# Reading a minibinder interface on inorganic pyrophosphatase

A histidine sits beside a leucine on a surface helix of inorganic pyrophosphatase from Mycoplasmatota, in a patch that mixes greasy side chains with acidic ones. This patch is our target site, and the starting design is a 66-residue minibinder that lays two helices against it. Every structure and every effect on binding described here comes from a prediction model's assessment of the interface, not from measurement.

Target sequence: MKLNVTIEIPKNSNIKYEYDRATKEIMVDRILHGSMVYPHNYGFLKEALDYDGDELDVLVFADQAFQPGIKVPARVLGAMKMIDGGETDTKLLAVIDVDPRYKHINNFKDIPLHWLAEVQDFFENYKNLQNKKVKILGFEDEIWAQKEYEECVLLMKEYGHLKKDEFVTKMMKERPEKYIK

Starting binder: SEEEDERDEEEVERLSERIEEFSEEMEEAEERGDEEARRRIEELKAELMAAMGQQIKAYVRRQRRQ

The predicted pose of the binder on its target:
């Protein structure tokens, strides 16, 4: 599955940029408190609403760092599921689609094991100096990720007009299984 | 060690191949309209994905000790 990902946070950045759907601006949310940097480019899908009320997030594997606000074409390889702040959070895993060096990476099985380890280690630890823990629940393949993407696209079409809190409150009543981990 | 890393990579690859096989079987069951088979295979695939997650966690733990 090929997607256009809007980049928020460049590879190797310690600046947490964040997109605000209401203002359509990218702002500096914070500077990371520790010495860690994002191991890969991090962005979101404008067309997809996740159950946390924000756009669906994507990590994009590439050699280069991409500027915030730039769209990049990517191939979806799978997903990582985690708990952050007591809520389930899903991140798609993808690879840059316009680099011939990565033509051999097309499925979850093609992701180098150490790349998965870097991603897990980063998210588990990047908030340590904030006294916040992130728990990695596990990984899913590209077939699961495609179904999750398609569901999130339908959520955006149906509920994208709601404010974040209204959406989450409504979904917790209608689909409680999505919020219980 | 390189030997431990190779064993971890081989186990991840083995699990990945089995997951792919179940994904193919799940698609075949869907095409023939066998919902019971599709659902059963989906459960087996989910168990393999959980095992993959445990393997990745073990790999992370081993890297932290090196």
């Amino acid at each position: 599955m090929k997607l256009n990902v809007t980049i928020e946070i460049p590879k190797n950045s310690n600046i947490k940029y964040e997109y605000d759907r209401a203002t359509k601006e990218i702002m500096v949310d914070r500077i990371l408190h520790g010495s860690m940097v994002y191991p890969h480019n991090y962005g979101f899908l404008k067309e997809a609403l996740d159950y946390d009320g924000d756009e669906l997030d994507v990590l994009v594997f590439a050699d280069q760092a991409f500027q915030p606000g730039i769209k990049v074409p990517a191939r979806v390889l799978g997903a990582m599921k985690m708990i952050d702040g007591g809520e389930t959070d899903t991140k798609l895993l993808a690879v840059i689609d316009v680099d011939p060096r990565y033509k051999h990476i097309n499925n979850f099985k093609d992701i180098p094991l150490h790349w998965l380890a870097e991603v897990q280690d980063f998210f588990e630890n990047y908030k340590n100096l904030q006294n916040k823990k992130v728990k990695i629940l596990g990984f899913e393949d590209e077939i699961w990720a495609q179904k999750e993407y398609e569901e999130c696209v339908l959520l955006m079409k149906e509920y994208g007009h709601l404010k974040k809190d209204e959406f989450v409150t409504k979904m917790m009543k209608e689909r409680p299984e999505k919020y219980i981990k | 060690s390189e030997e431990e890393d190779e064993r971890d990579e081989e186990e991840v690859e083995r699990l990945s191949e089995r997951i792919e096989e179940f994904s193919e079987e799940m698609e075949e069951a869907e095409e023939r309209g066998d919902e019971e088979a599709r659902r059963r295979i989906e459960e087996l695939k989910a168990e393999l994905m959980a095992a993959m997650g445990q393997q990745i966690k073990a790999y992370v733990r081993r890297q932290r000790r090196q």

At the start, the binder's first helix meets target L113 through E9 and V12, and target K109 through S16. The second helix runs from K45, paired with target D141, past Y59 at target H114, to R64, paired with target D121 and E124. Each step makes substitutions in the current lead, the best design so far.

Step 1. The likely effect of M52L, Y59E, V60F and Q63E is that predicted binding gets much weaker, so the starting design stays. The variant has no reliable pose. In the lead, binder Y59 lies across target L113, H114 and A117 and hydrogen-bonds to H114, while V60 meets A117 and Q120. Trading that ring for a charge and adding bulk next door could both hurt, though the four changes cannot be separated.

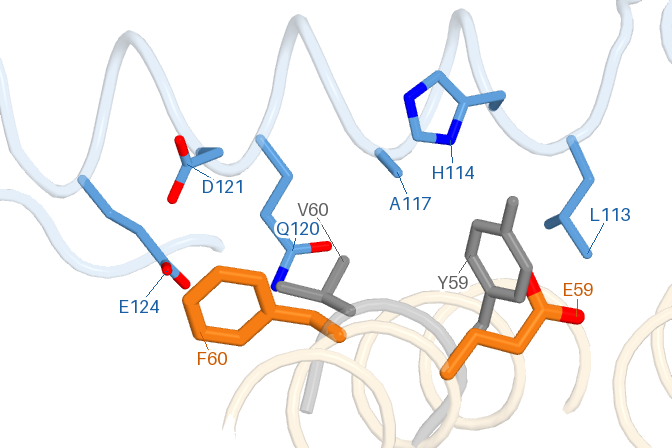
V60F and Y59E, overlaid on the earlier pose near target L113, H114, A117 and Q120, with old side chains gray, new ones orange and target residues blue. Dashes in these pictures mark polar contacts in a single prediction; only those that persist from model to model count as bonds in the text.

Step 2. Probably, S16A with M49L leaves the modelled binder holding the target more tightly, and both are carried forward. Binder A16 keeps serine's contact with target K109 and adds F108, plausibly because a small nonpolar group suits that aromatic neighbor. L49 only grazes target F139 and E140. Elsewhere, binder S23 gains a hydrogen bond to target D141, while K45 loses its salt bridge there.

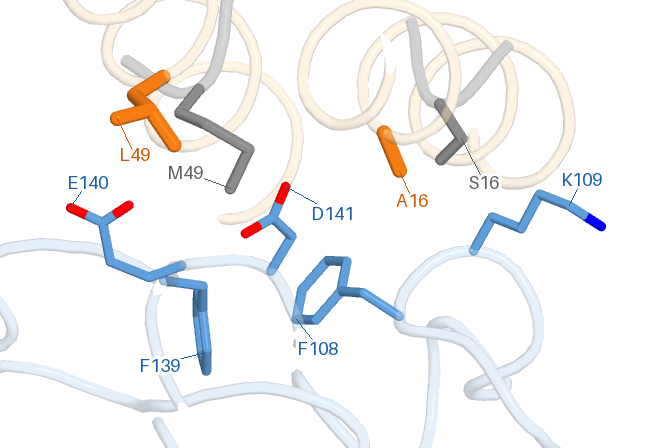
M49L and S16A beside target F108, K109, F139 and E140.

Step 3. E9V with V12Y seems to diminish predicted affinity, and the lead is unchanged. Binder Y12 reaches target L116 and hydrogen-bonds to the backbone of I111. But V9 gives up glutamate's hydrogen bond to the backbone of target L113, and binder E17 and E27 lose touch with target K109 and K147. The gains may not cover those losses.

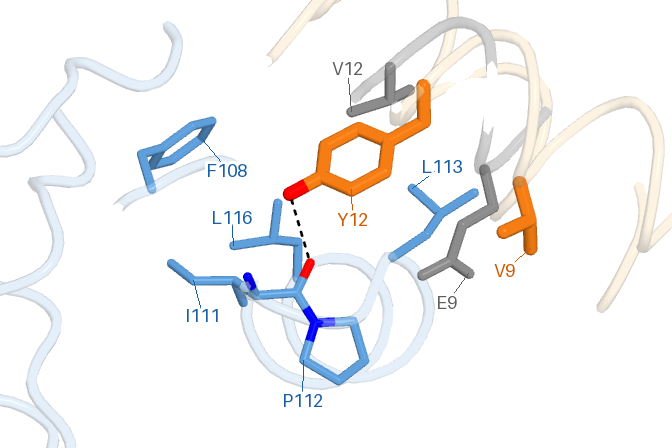
V12Y and E9V near target I111, L113 and L116.

Step 4. Consider V12Y with Y59F. Relative to the current lead, predicted affinity is lowered, and neither is kept. Binder F59 covers the same target residues as tyrosine, but without a hydroxyl it loses the hydrogen bond to H114. Y12 again makes extra contacts, while binder E9, A16 and E17 each lose one. The missing hydroxyl or a first helix disturbed by Y12 could be responsible.

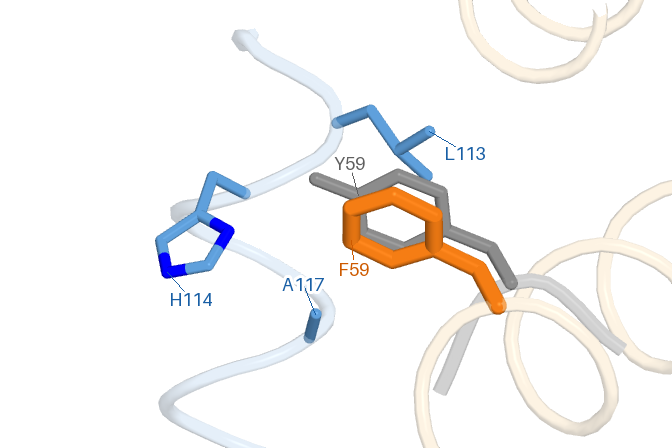
Y59F against target L113, H114 and A117.

Step 5. Against the current lead, Y59E with R64Q likely loses on predicted binding by a wide margin and is dropped. The model cannot place this variant with confidence. Glutamine cannot reproduce the salt bridges from binder R64 to target D121 and E124, and the ring at binder position 59 is gone too, so this end of the helix probably loses both polar and nonpolar support.

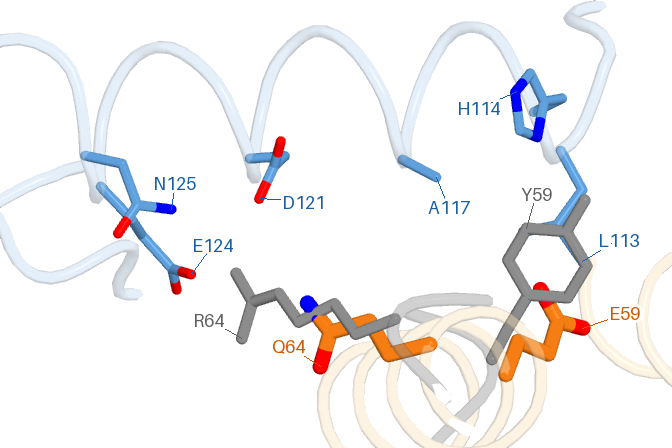
Y59E and R64Q, overlaid on the earlier pose near target H114, D121 and E124.

Step 6. The predicted effect of E13L, E17I, L49I and K57S is that binding gets stronger, and this variant becomes the current lead. Binder L13 and I17 both rest against target K109, whose long hydrocarbon stem can accept greasy neighbors despite its charged tip. S57 hydrogen-bonds to target Q120, which lysine only brushed. I49 stays as loosely engaged as leucine was. No single substitution can claim the gain.

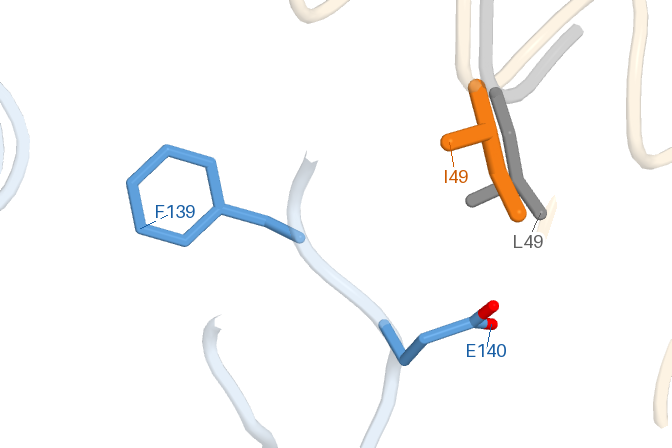
L49I beside target F139 and E140.

Step 7. Probably, D8E with Y59I leaves the modelled binder holding the target far less tightly, so the lead stands. No dependable pose emerges. Binder D8 had only a glancing contact with target L113, making position 59 the likelier cause: isoleucine is greasy, but offers target H114 neither a flat ring nor a hydrogen bond.

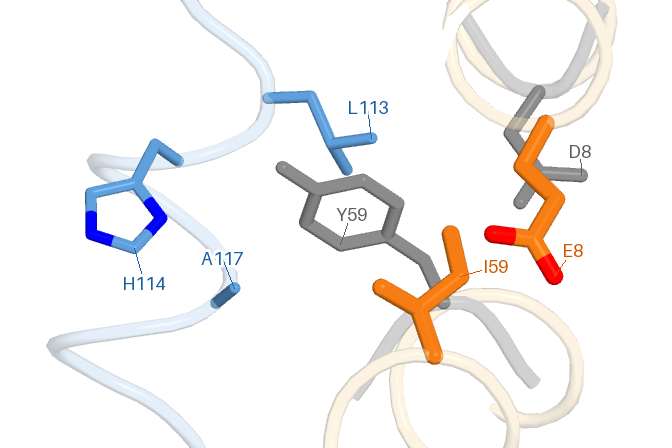
Y59I and D8E near target L113, H114 and A117.

Step 8. M52E with R64D seems to diminish predicted affinity sharply and is discarded, with the binder's placement left uncertain. In the lead, binder M52 contacts target F108 and F139, a poor setting for a carboxylate. D64 would face target D121 and E124 with the same charge they carry. Either mismatch could be costly.

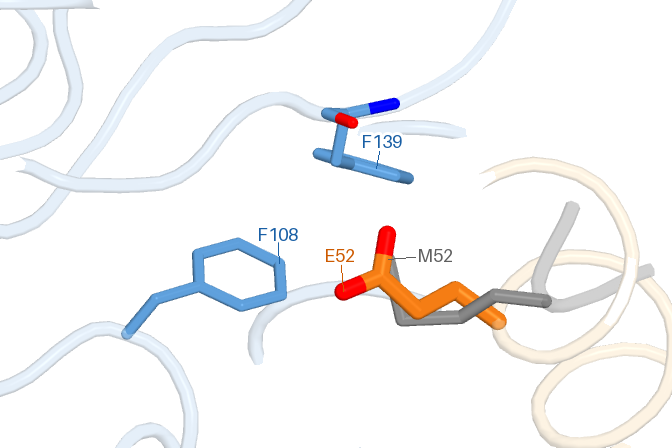
M52E near target F108 and F139.

Step 9. Consider E20A, E31A, K45H and I49L. Predicted affinity falls far below the current lead's, and none is kept. There is no trustworthy pose to inspect. Binder E31 had no steady target contact, and L49 appeared in an earlier lead. Suspicion falls on K45H, since mostly neutral histidine is a poor substitute in the salt bridge to target E140, and on E20A, although removing a charge near target E142 looks harmless on paper.

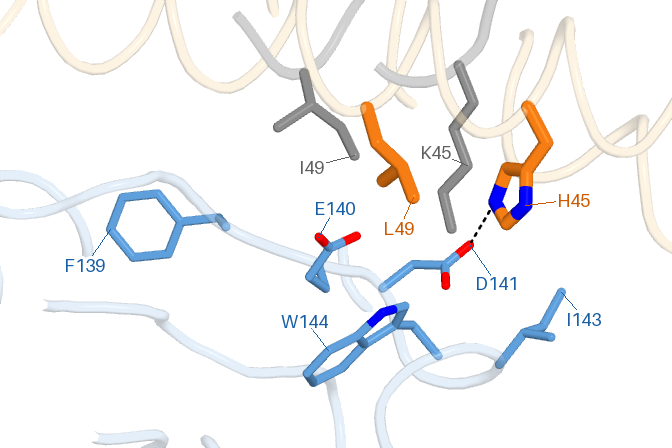
I49L and K45H near target F139, E140 and D141.

Step 10. Against the current lead, M52F with I56V likely wins on predicted binding, and both are carried forward. Binder F52 retains target F108 and F139 and adds L116. V56, though smaller than isoleucine, also reaches L116 while keeping F139. A larger ring beside a trimmed neighbor may fit this hydrophobic patch better. On the first helix, binder I19 now meets target F108 and D141, and E20 hydrogen-bonds to the backbone of F108.

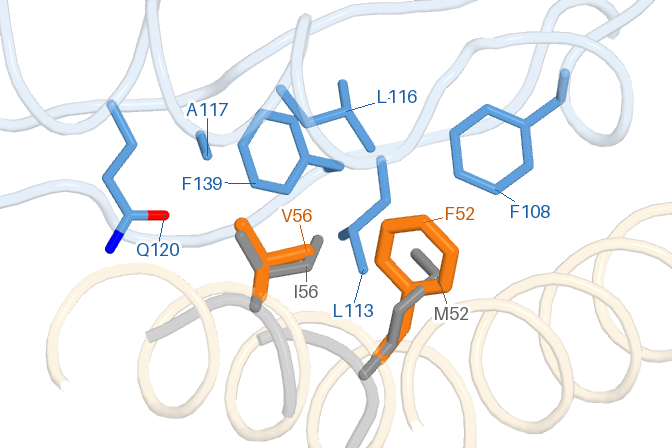
I56V and M52F among target F108, L116 and F139.

Step 11. The expected effect of A16Q, I19V, E20F and Y59K is that binding gets much weaker, and the lead stays. The model finds no convincing arrangement. The first three substitutions all alter binder residues touching target F108, and phenylalanine lacks the polar side chain E20 has there. Lysine also removes the ring beside target H114, so the cause is unresolved.

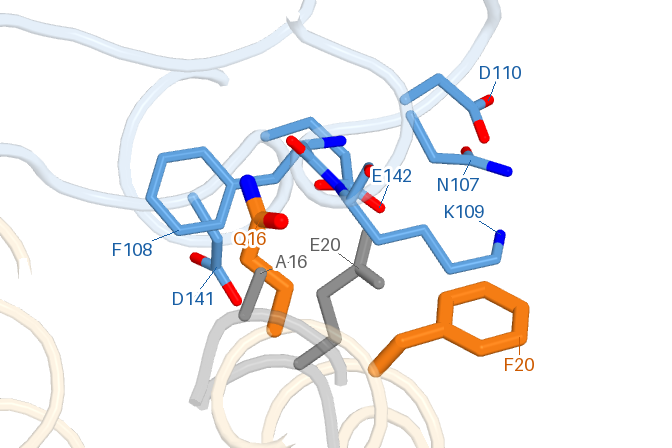
E20F and A16Q, overlaid on the earlier pose near target F108, K109 and E142.

Step 12. Probably, E9Y, S23Y, V60L and R64H leave the modelled binder holding the target much less tightly, and they are set aside. Again the pose is unreliable. Binder S23 hydrogen-bonds to target D141 and V60 sits against A117, so larger residues may crowd both spots. H64 would probably weaken the pairing with target D121 and E124.

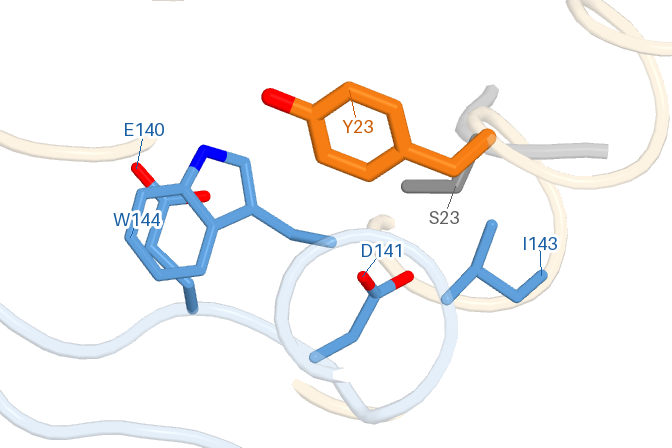
S23Y, overlaid on the earlier pose near target D141 and I143.

Step 13. The combination of E9D, E30R, F52N and Y59F seems to diminish predicted affinity greatly and is not kept. It yields no credible pose. Binder R30 puts a positive charge where glutamate paired with target K147, N52 brings a small polar group to the hydrophobic patch, and F59 lacks the hydroxyl for target H114. These costs may add up.

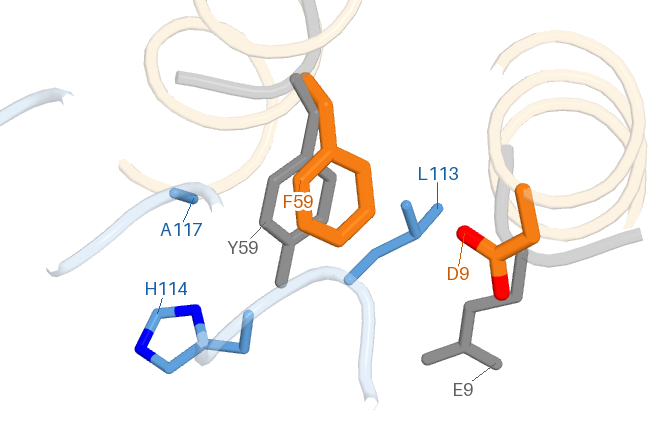
Y59F and E9D near target L113, H114 and A117.

Step 14. Consider A16M, E20V, E27G and Y59R. Relative to the current lead, predicted affinity is greatly lowered, so nothing carries forward. Without a settled pose, the causes are guesses. Binder M16 may be too large beside target F108, V20 lacks glutamate's hydrogen-bonding group, G27 has no side chain for target I143, and R59 replaces the aromatic ring.

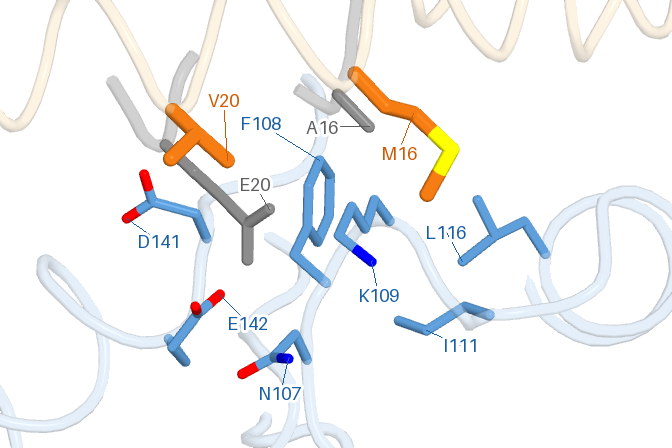
E20V and A16M near target F108, K109 and E142.

Step 15. Against the current lead, E9Q, A16L, E20T and F52Y likely lose heavily on predicted binding and are dropped. Binder Q9 leaves target L113, L16 and T20 both lose F108, and Y52 loses F139. Binder V12, L13 and I17 lose their contacts too, despite a new salt bridge from binder E42 to target K147. The pattern suggests that the first helix has shifted away, perhaps pushed by the larger residue at position 16.

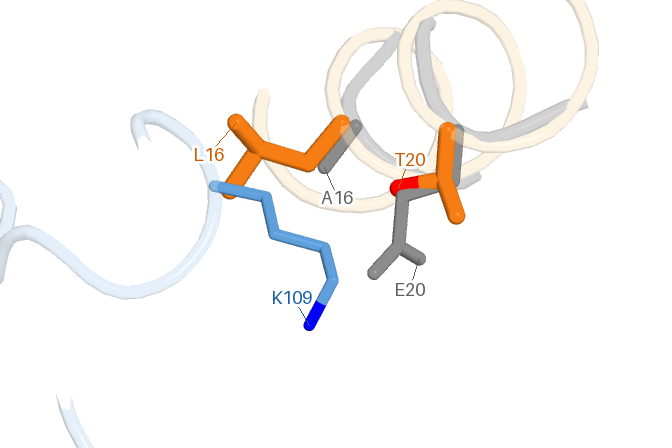
E20T and A16L near target K109, with the old binder overlaid on the new pose.

The best design overall comes from step 10 and carries S16A, E13L, E17I, M49I, K57S, M52F and I56V. It is predicted to bind far better than the start, with a confidently modelled interface.

Final binder: SEEEDERDEEEVLRLAIRIEEFSEEMEEAEERGDEEARRRIEELKAELIAAFGQQVSAYVRRQRRQ

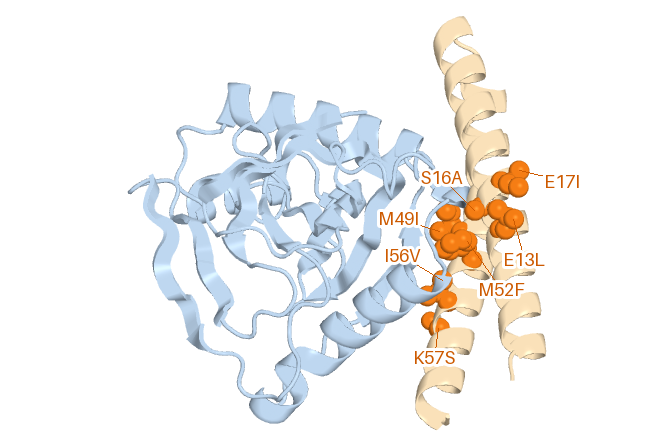
The final complex, with the target pale blue, the binder pale orange and side chains that differ from the start as orange spheres.

What does this target want? Substitutions always came in groups, so these preferences are inferences. The predictions favor a hydrophobic center, with binder F52 and V56 against target L116 and F139, and A16, I19 and F52 around target F108. They favor greasy binder residues at 13 and 17 along target K109, and tyrosine at 59 for its ring and its hydrogen bond to target H114. Every variant that replaced that tyrosine fared worse.

Around this center, the predictions favor complementary charges: binder R64 for target D121 and E124, K45 for E140 and D141, and E30 for K147. Small binder serines at 23 and 57 supply hydrogen bonds to target D141 and Q120, and E20 is worth keeping despite nearby target E142. The predictions argue against extra bulk at binder positions 12, 16, 23 and 60, polar groups at 52, and giving up the positive charge at 64.